Reshaping a minibinder against a polyketide cyclase

The binder covers a surface where strands, loops and a helix meet on a polyketide cyclase from the Terrabacteria group. Hydrophobic side chains make up much of this site, with a more polar loop alongside. The binder is a helical protein of 66 residues. Nothing here rests on binding measurements; every structure and outcome is a prediction.

Target sequence: MSAHFQHSQVIDRPVADVFHFFAHEHVRNHPRWDPDIQLEQISAGAIGVGTMIRRRNSRSGTPVDGTMEVVEYEPNKAMAMVIHDGPVEMFGRTTFESISENQTSLTTFIEIPSLDESADKSFLLSRLERSGQKRKQLMETEIKEK

Starting binder: RRISRMSREELARFLDRVARYLRRRVEREGLTDDVRDKIRWFLAAVRAFESGDTFYAKAYLSAVLR

This is the structural model for those sequences.
């Protein structure tokens, strides 16, 4: 079975605003919670299915260029992307569930087909947790409560 | 995939073998675009390994070997 990861977090903000921050404004905001990643939208128009994004990953000190394509975009519910980190293909899907008027459950699934479940992923999971905490801080600072 | 199961020590030895493989490719083929890309990905794998990110090191190495 392909290697896969899951991370969940609760954002103390309304689902529509969390989705707007994360998905609608993804190109602007992703580098803010993961500064090793730079993004540039290369397709025209607002983010939606078929949006193409140029990606640079500087995490290793040797920049790795790639792309992201949005393959699912369901307002307030989900966004999914096929990501090429250089030669490494990844699938990412983030879902959004309203817990209450001011609480959203944000869950990210990542799949990396080039490896299987036997690969130790503890370092990657720790990085997802750290970037997730930064993302929560940004959202709760910049999004107003209802 | 045998790369997925490698321990850190096995991976370190494997990086050495891949380095030698890439040197031989340069000797036989020169710095073609394919060889240059594989060297770039290998260097990213080495950096991931040095930082402790063995998962990403393995992912990049899988691409070098294709």
């Amino acid at each position: 079975m392909s290697a896969h990861f899951q991370h969940s977090q609760v954002i103390d903000r309304p689902v529509a605003d969390v989705f707007h921050f994360f998905a609608h404004e993804h190109v602007r905001n992703h580098p803010r919670w993961d500064p090793d990643i730079q993004l540039e939208q290369i397709s025209a128009g607002a983010i939606g299915v078929g949006t193409m994004i140029r990606r640079r990953n500087s995490r290793s000190g040797t920049p790795v260029d790639g792309t992201m394509e949005v393959v699912e975009y369901e307002p307030n519910k989900a966004m999914a992307m096929v990501i090429h980190d250089g030669p490494v293909e990844m699938f990412g899907r983030t879902t959004f569930e309203s817990i209450s008027e001011n609480q959203t459950s944000l869950t990210t699934f990542i799949e990396i087909p080039s490896l299987d479940e036997s690969a130790d992923k503890s370092f990657l999971l720790s990085r997802l947790e750290r970037s997730g905490q930064k993302r929560k801080q940004l959202m709760e600072t910049e999004i107003k409560e209802k | 995939r045998r790369i997925s199961r490698m321990s850190r020590e096995e991976l370190a030895r494997f990086l050495d073998r891949v380095a030698r493989y890439l040197r031989r490719r340069v000797e036989r083929e020169g710095l073609t675009d394919d060889v240059r890309d594989k060297i770039r990905w290998f260097l990213a794998a080495v950096r991931a390994f040095e930082s402790g990110d063995t998962f990403y090191a393995k992912a990049y190495l899988s691409a070098v070997l294709r």

At the start, the binder's third helix sets F55 among target A3, F5, I112, L115, A119, K121 and L124, while binder Y60 hydrogen-bonds to target D85. The second helix runs past the target loop around S60, and the binder's N-terminus follows the target from P113 to A119. Each variant is built on the working design, the best so far, and compared with it.

1. The first replacement is A to Y at position 48, where the second-helix alanine has no lasting target contact. Predicted binding is stronger, and the variant becomes the working design. The tyrosine lies against target R59 and S60 and hydrogen-bonds to target N57, probably bridging a gap that alanine is too short to cross.

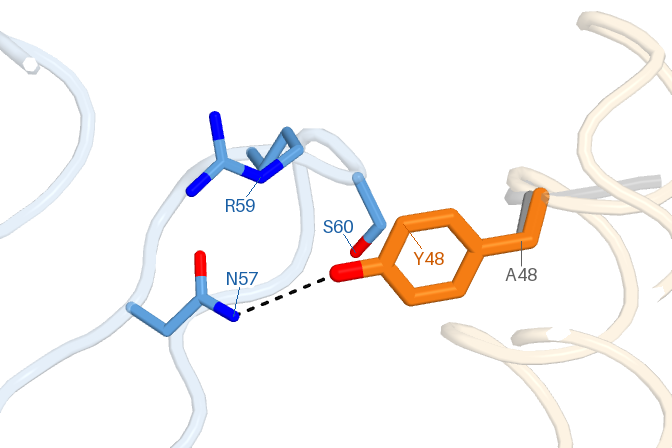
A to Y at position 48, with the old side chain gray, the new one orange, and target N57, R59 and S60 blue. Only one of the repeated predictions is pictured each time, with dashes for its possible hydrogen bonds; the description keeps to bonds found in a majority of the models.

2. R to Q at position 40 changes a second-helix arginine that grazes target T62 and P63. The replacement is predicted to be tolerated, but is not kept. Glutamine still brushes target T62, suggesting that the charge matters little here.

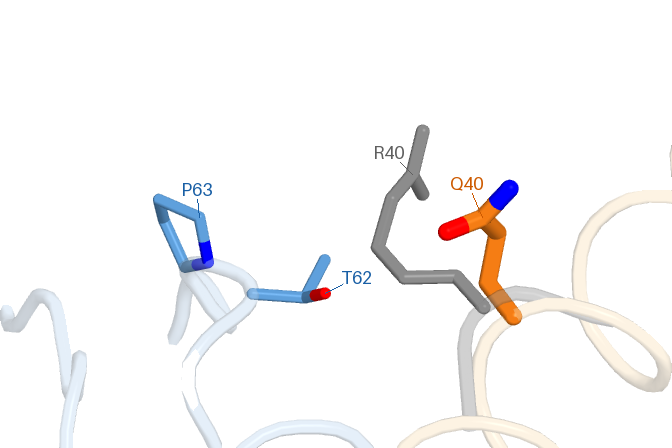
R to Q at position 40, beside target T62 and P63.

3. This variant combines D to N at position 53 with K to Y at position 58. The loop aspartate touches target F123, and the third-helix lysine touches target L115. Predicted binding is far weaker. Asparagine keeps its contact, but tyrosine hardly reaches target L115, and binder S4 and Y48 lose their hydrogen bonds. Either the lost negative charge near target R127 or the bulky ring could be responsible.

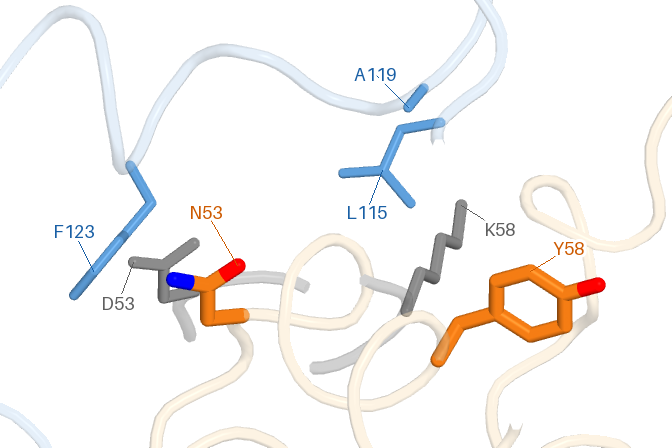
D to N at position 53 and K to Y at position 58, with target L115, A119 and F123.

4. On the third helix, Y to R at position 56 and K to E at position 58 replace residues resting against target L124 and L115, respectively. The pair is predicted to destabilize the complex. Arginine forms a salt bridge with target D85, but both original contacts disappear, as do the hydrogen bonds from binder S4 and Y48. The new charge pair apparently cannot repay those losses.

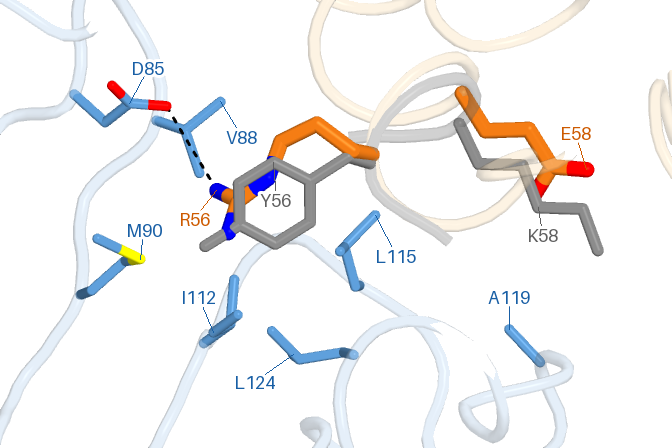
Y to R at position 56 and K to E at position 58, near target D85, L115 and L124.

5. E to D at position 9 shortens a first-helix glutamate that makes no regular contact with the target. Predicted binding is about the same, and glutamate stays. Aspartate also finds no partner, as expected for a conservative change outside the interface.

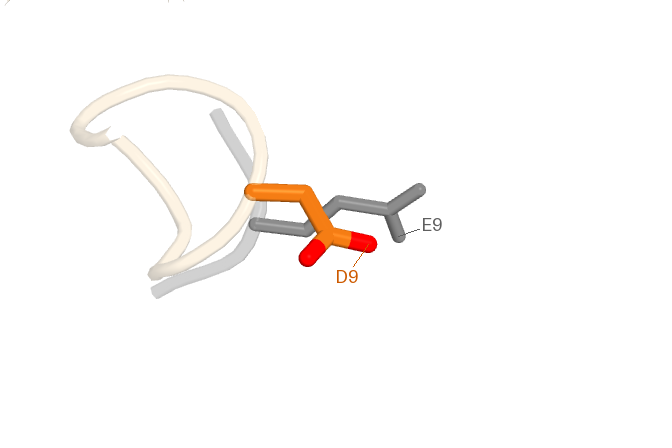
E to D at position 9, with no target residue near enough to draw.

6. F to L at position 55 replaces the ring seated in the target's hydrophobic patch around F5, I112, L115 and L124. The variant scores about level with the working design and is not adopted. Leucine keeps those partners while losing target A3 and A119 through K121, so the central hydrophobic contacts may matter more than aromaticity.

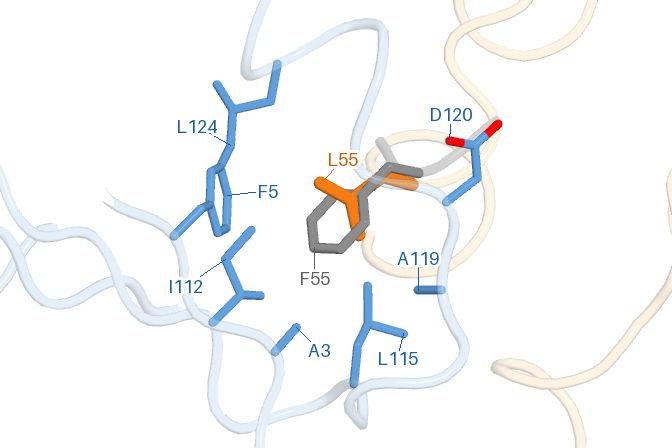
F to L at position 55, among target F5, I112, L115 and L124.

7. A to G at position 44 accompanies F to H at position 55. The second-helix alanine skims target S60, T62 and V64, and the phenylalanine occupies the hydrophobic patch. Together they are predicted to diminish binding. The binder shifts, glycine only grazes target S60, and histidine touches just target A119 and D120, hydrogen-bonding to the latter's backbone. A polar ring may suit the patch poorly, and glycine may loosen the helix, but the effects cannot be separated.

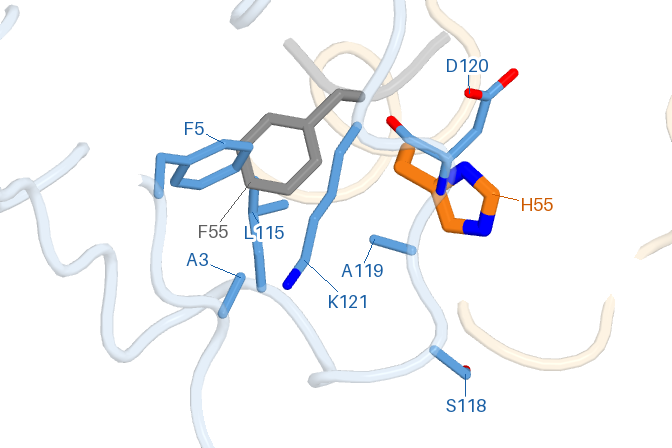
F to H at position 55, with target F5, L115, A119 and D120.

8. I to A at position 3 trims an N-terminal residue lightly touching target L115, while F to M at position 55 replaces the ring in the patch. This variant scores below the working design. Alanine makes no persistent contact, methionine misses target A3, I112 and K121, and binder S4 and Y48 lose their hydrogen bonds. Reduced hydrophobic coverage at either position could explain the result.

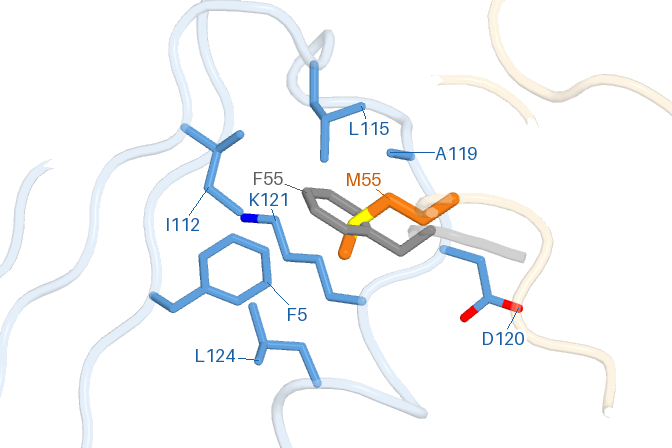
F to M at position 55, among target F5, I112, L115 and L124.

9. Y to R at position 56 is now paired with Y to A at position 60. The first tyrosine touches target L124; the second meets target V64 and V88 and hydrogen-bonds to target D85. The combination is predicted to be severely damaging. The binder cannot be placed reliably, so no new contacts can be read. Variant 4 retains a pose with the same arginine, which casts suspicion on the loss of binder Y60 without isolating it.

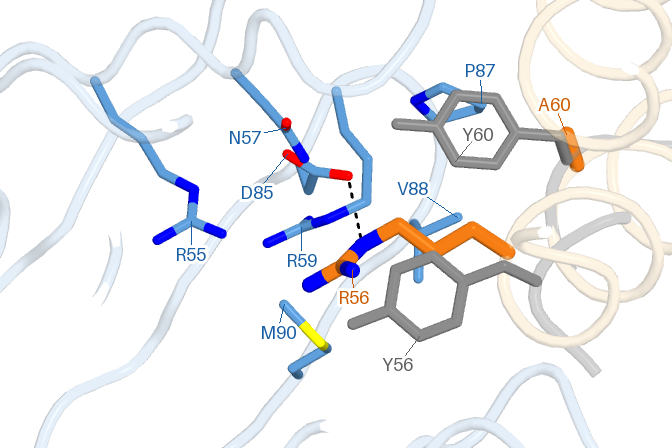
Y to R at position 56 and Y to A at position 60, near target D85, P87 and V88.

10. R to A at position 47 shortens a second-helix arginine lying against target S60. Predicted binding is weaker. Alanine still touches that serine, so the contacts do not explain the drop; a long polar side chain may simply complement this loop better.

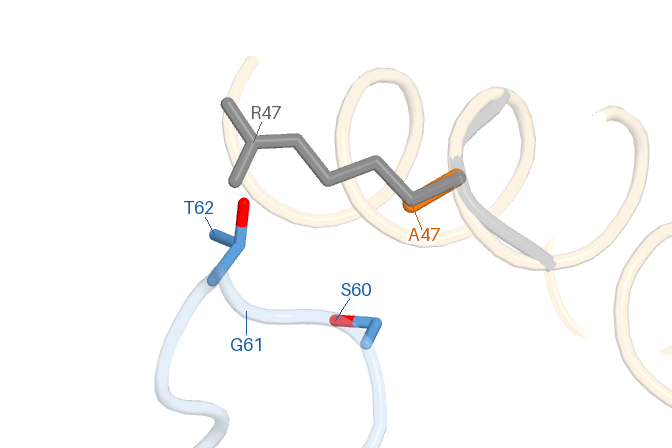
R to A at position 47, beside target S60, G61 and T62.

11. L to T at position 43 and A to I at position 44 alter neighbors on the second helix. Leucine grazes target T62, and alanine skims target S60, T62 and V64. The pair is predicted to boost binding, and both replacements join Y48 in the working design. Threonine has no stable contact, whereas isoleucine settles against target V64. Binder Y60 leaves that valine and gains a hydrogen bond to the backbone of target D85. Better filling by isoleucine is a plausible cause, although neither replacement is tested alone.

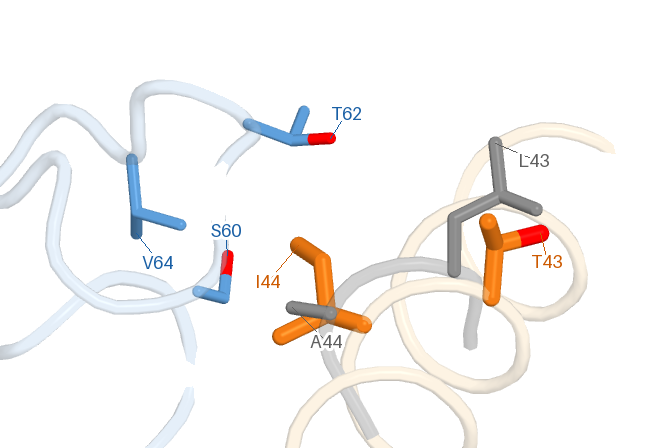
L to T at position 43 and A to I at position 44, with target S60, T62 and V64.

12. F to Y at position 55 adds a hydroxyl to the ring contacting target I112, L115, L124 and their neighbors. The replacement is predicted to be damaging. Tyrosine keeps every partner and adds target F5, so lost contacts are not the explanation. Placing a polar hydroxyl in hydrophobic surroundings may cost more than the added contact returns.

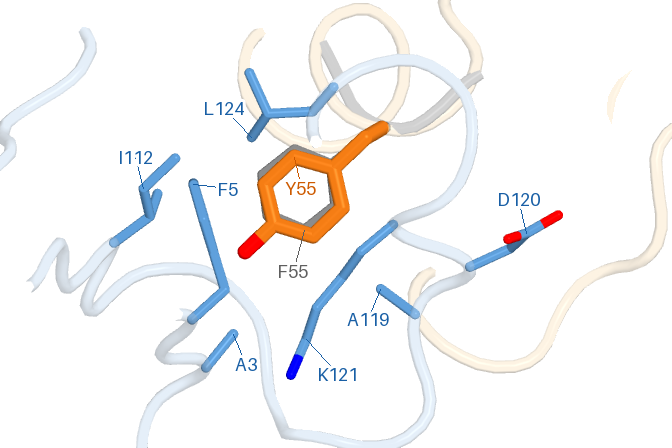
F to Y at position 55, among target A3, F5, I112 and L124.

13. S to Q at position 51 lengthens a second-helix serine at the edge of target F123. Predicted binding hardly changes, and serine remains. Glutamine hydrogen-bonds to the backbone of target R59 and S60, but these bonds may merely replace ones to water.

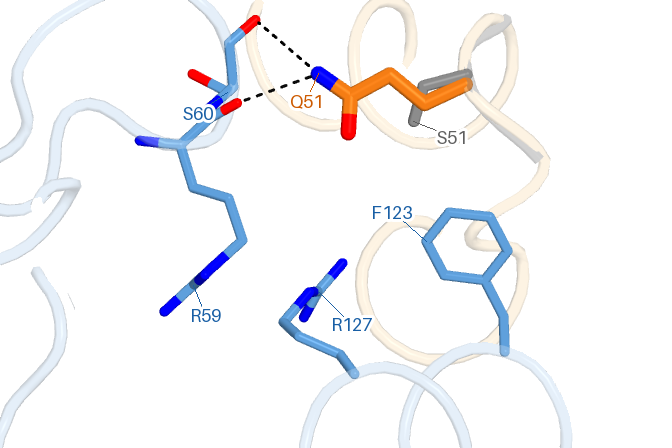
S to Q at position 51, with target R59, S60, F123 and R127.

14. R to F at position 47 replaces an arginine that touches target S60 and, in the present working design, hydrogen-bonds to target T62. The change is predicted to destabilize the complex. The ring rests against target R59 and S60 but cannot make the hydrogen bond, and binder I44 moves from target V64 to T62. This loop seems to prefer a polar partner at this position.

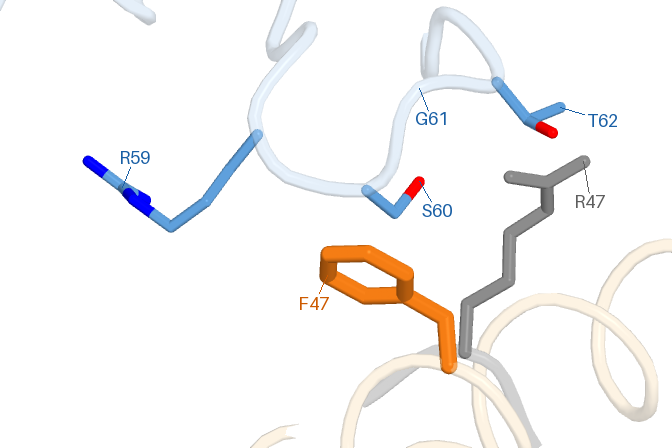
R to F at position 47, beside target R59, S60 and T62.

15. R to S at position 5 comes with K to V at position 58. The N-terminal arginine brushes target S118, and the lysine lies along target L115. Predicted binding is weaker. Both contacts survive, but binder S4 loses its hydrogen bond to the backbone of target D116. That loss could contribute, as could valine's low preference for helices.

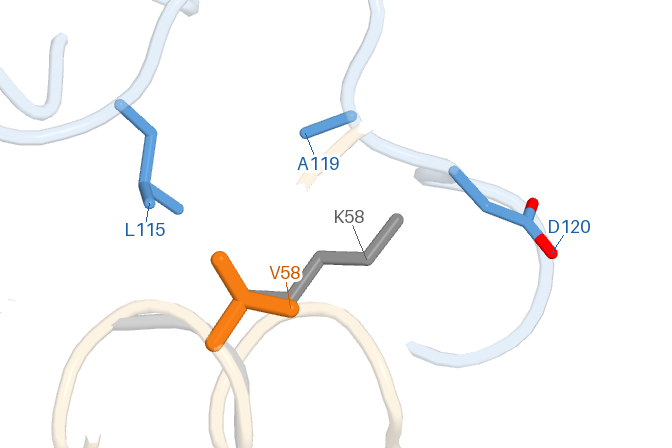
K to V at position 58, near target L115, A119 and D120.

16. R to Q at position 47 is combined with F to Y at position 55, changing the residues that meet target S60 and T62 and the hydrophobic patch, respectively. The variant scores below the working design. Glutamine hydrogen-bonds to both loop residues, and tyrosine makes the same contacts as in variant 12. Because that tyrosine is unfavorable alone, it may account for the result, leaving glutamine's effect unknown.

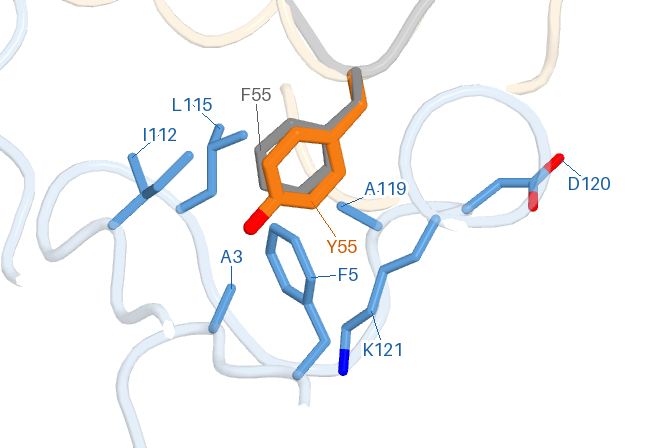
F to Y at position 55, with target F5, I112, L115 and A119.

17. R to K at position 47 exchanges the arginine at target S60 and T62 for another long, positively charged residue. The replacement is predicted to be tolerated, and arginine is retained. Lysine preserves the hydrogen bond to target T62, consistent with a need for reach and a donor group, and perhaps for charge.

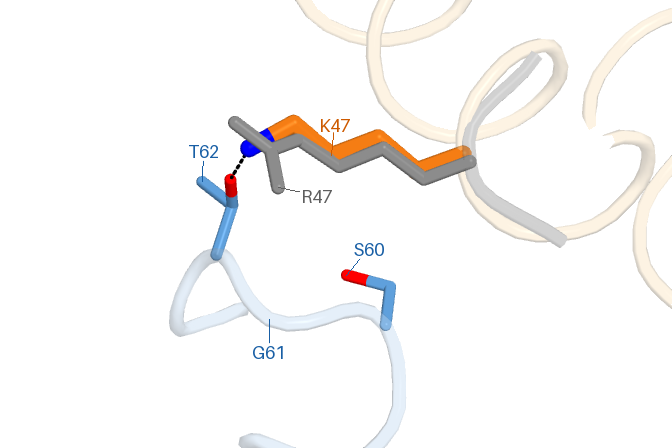
R to K at position 47, beside target S60, G61 and T62.

The best design overall is variant 11, which carries A to Y at position 48, L to T at position 43 and A to I at position 44. Its predicted binding is far stronger than that of the starting binder, and its interface is modelled with confidence.

Final binder: RRISRMSREELARFLDRVARYLRRRVEREGLTDDVRDKIRWFTIAVRYFESGDTFYAKAYLSAVLR

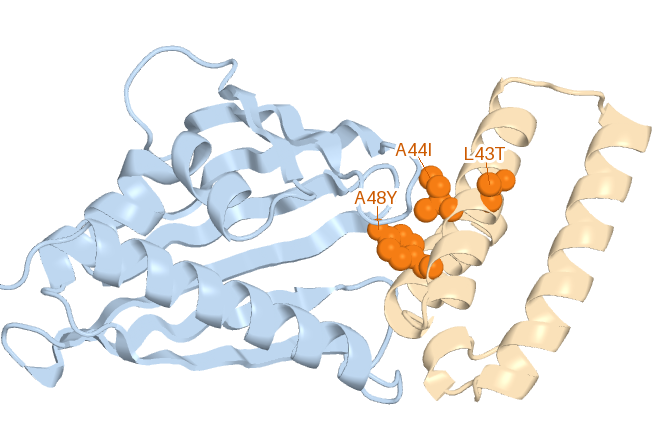
The final complex, with the target pale blue, the binder pale orange, and side chains that differ from the start as orange spheres.

At the target's hydrophobic patch, the predictions favor a nonpolar residue at binder position 55: phenylalanine, or leucine about equally. Tyrosine is unfavorable there, while histidine and methionine appear only in paired replacements that score lower. Along the target's R59 to V64 stretch, they favor tyrosine at binder position 48, arginine or lysine over alanine or phenylalanine at 47, and isoleucine at 44 together with threonine at 43.

The predictions also favor keeping binder Y60 against target D85 and V88, binder Y56 against target L124, binder K58 against target L115, and binder D53 beside target F123 and R127, although this evidence comes entirely from paired replacements. The hydrogen bond from binder S4 to target D116 vanishes in several lower-scoring variants and looks worth preserving. Binder positions 9, 40 and 51 accept the replacements tried. Extra polar contacts do not reliably improve predicted binding on this surface, so avoid giving up hydrophobic coverage to obtain them.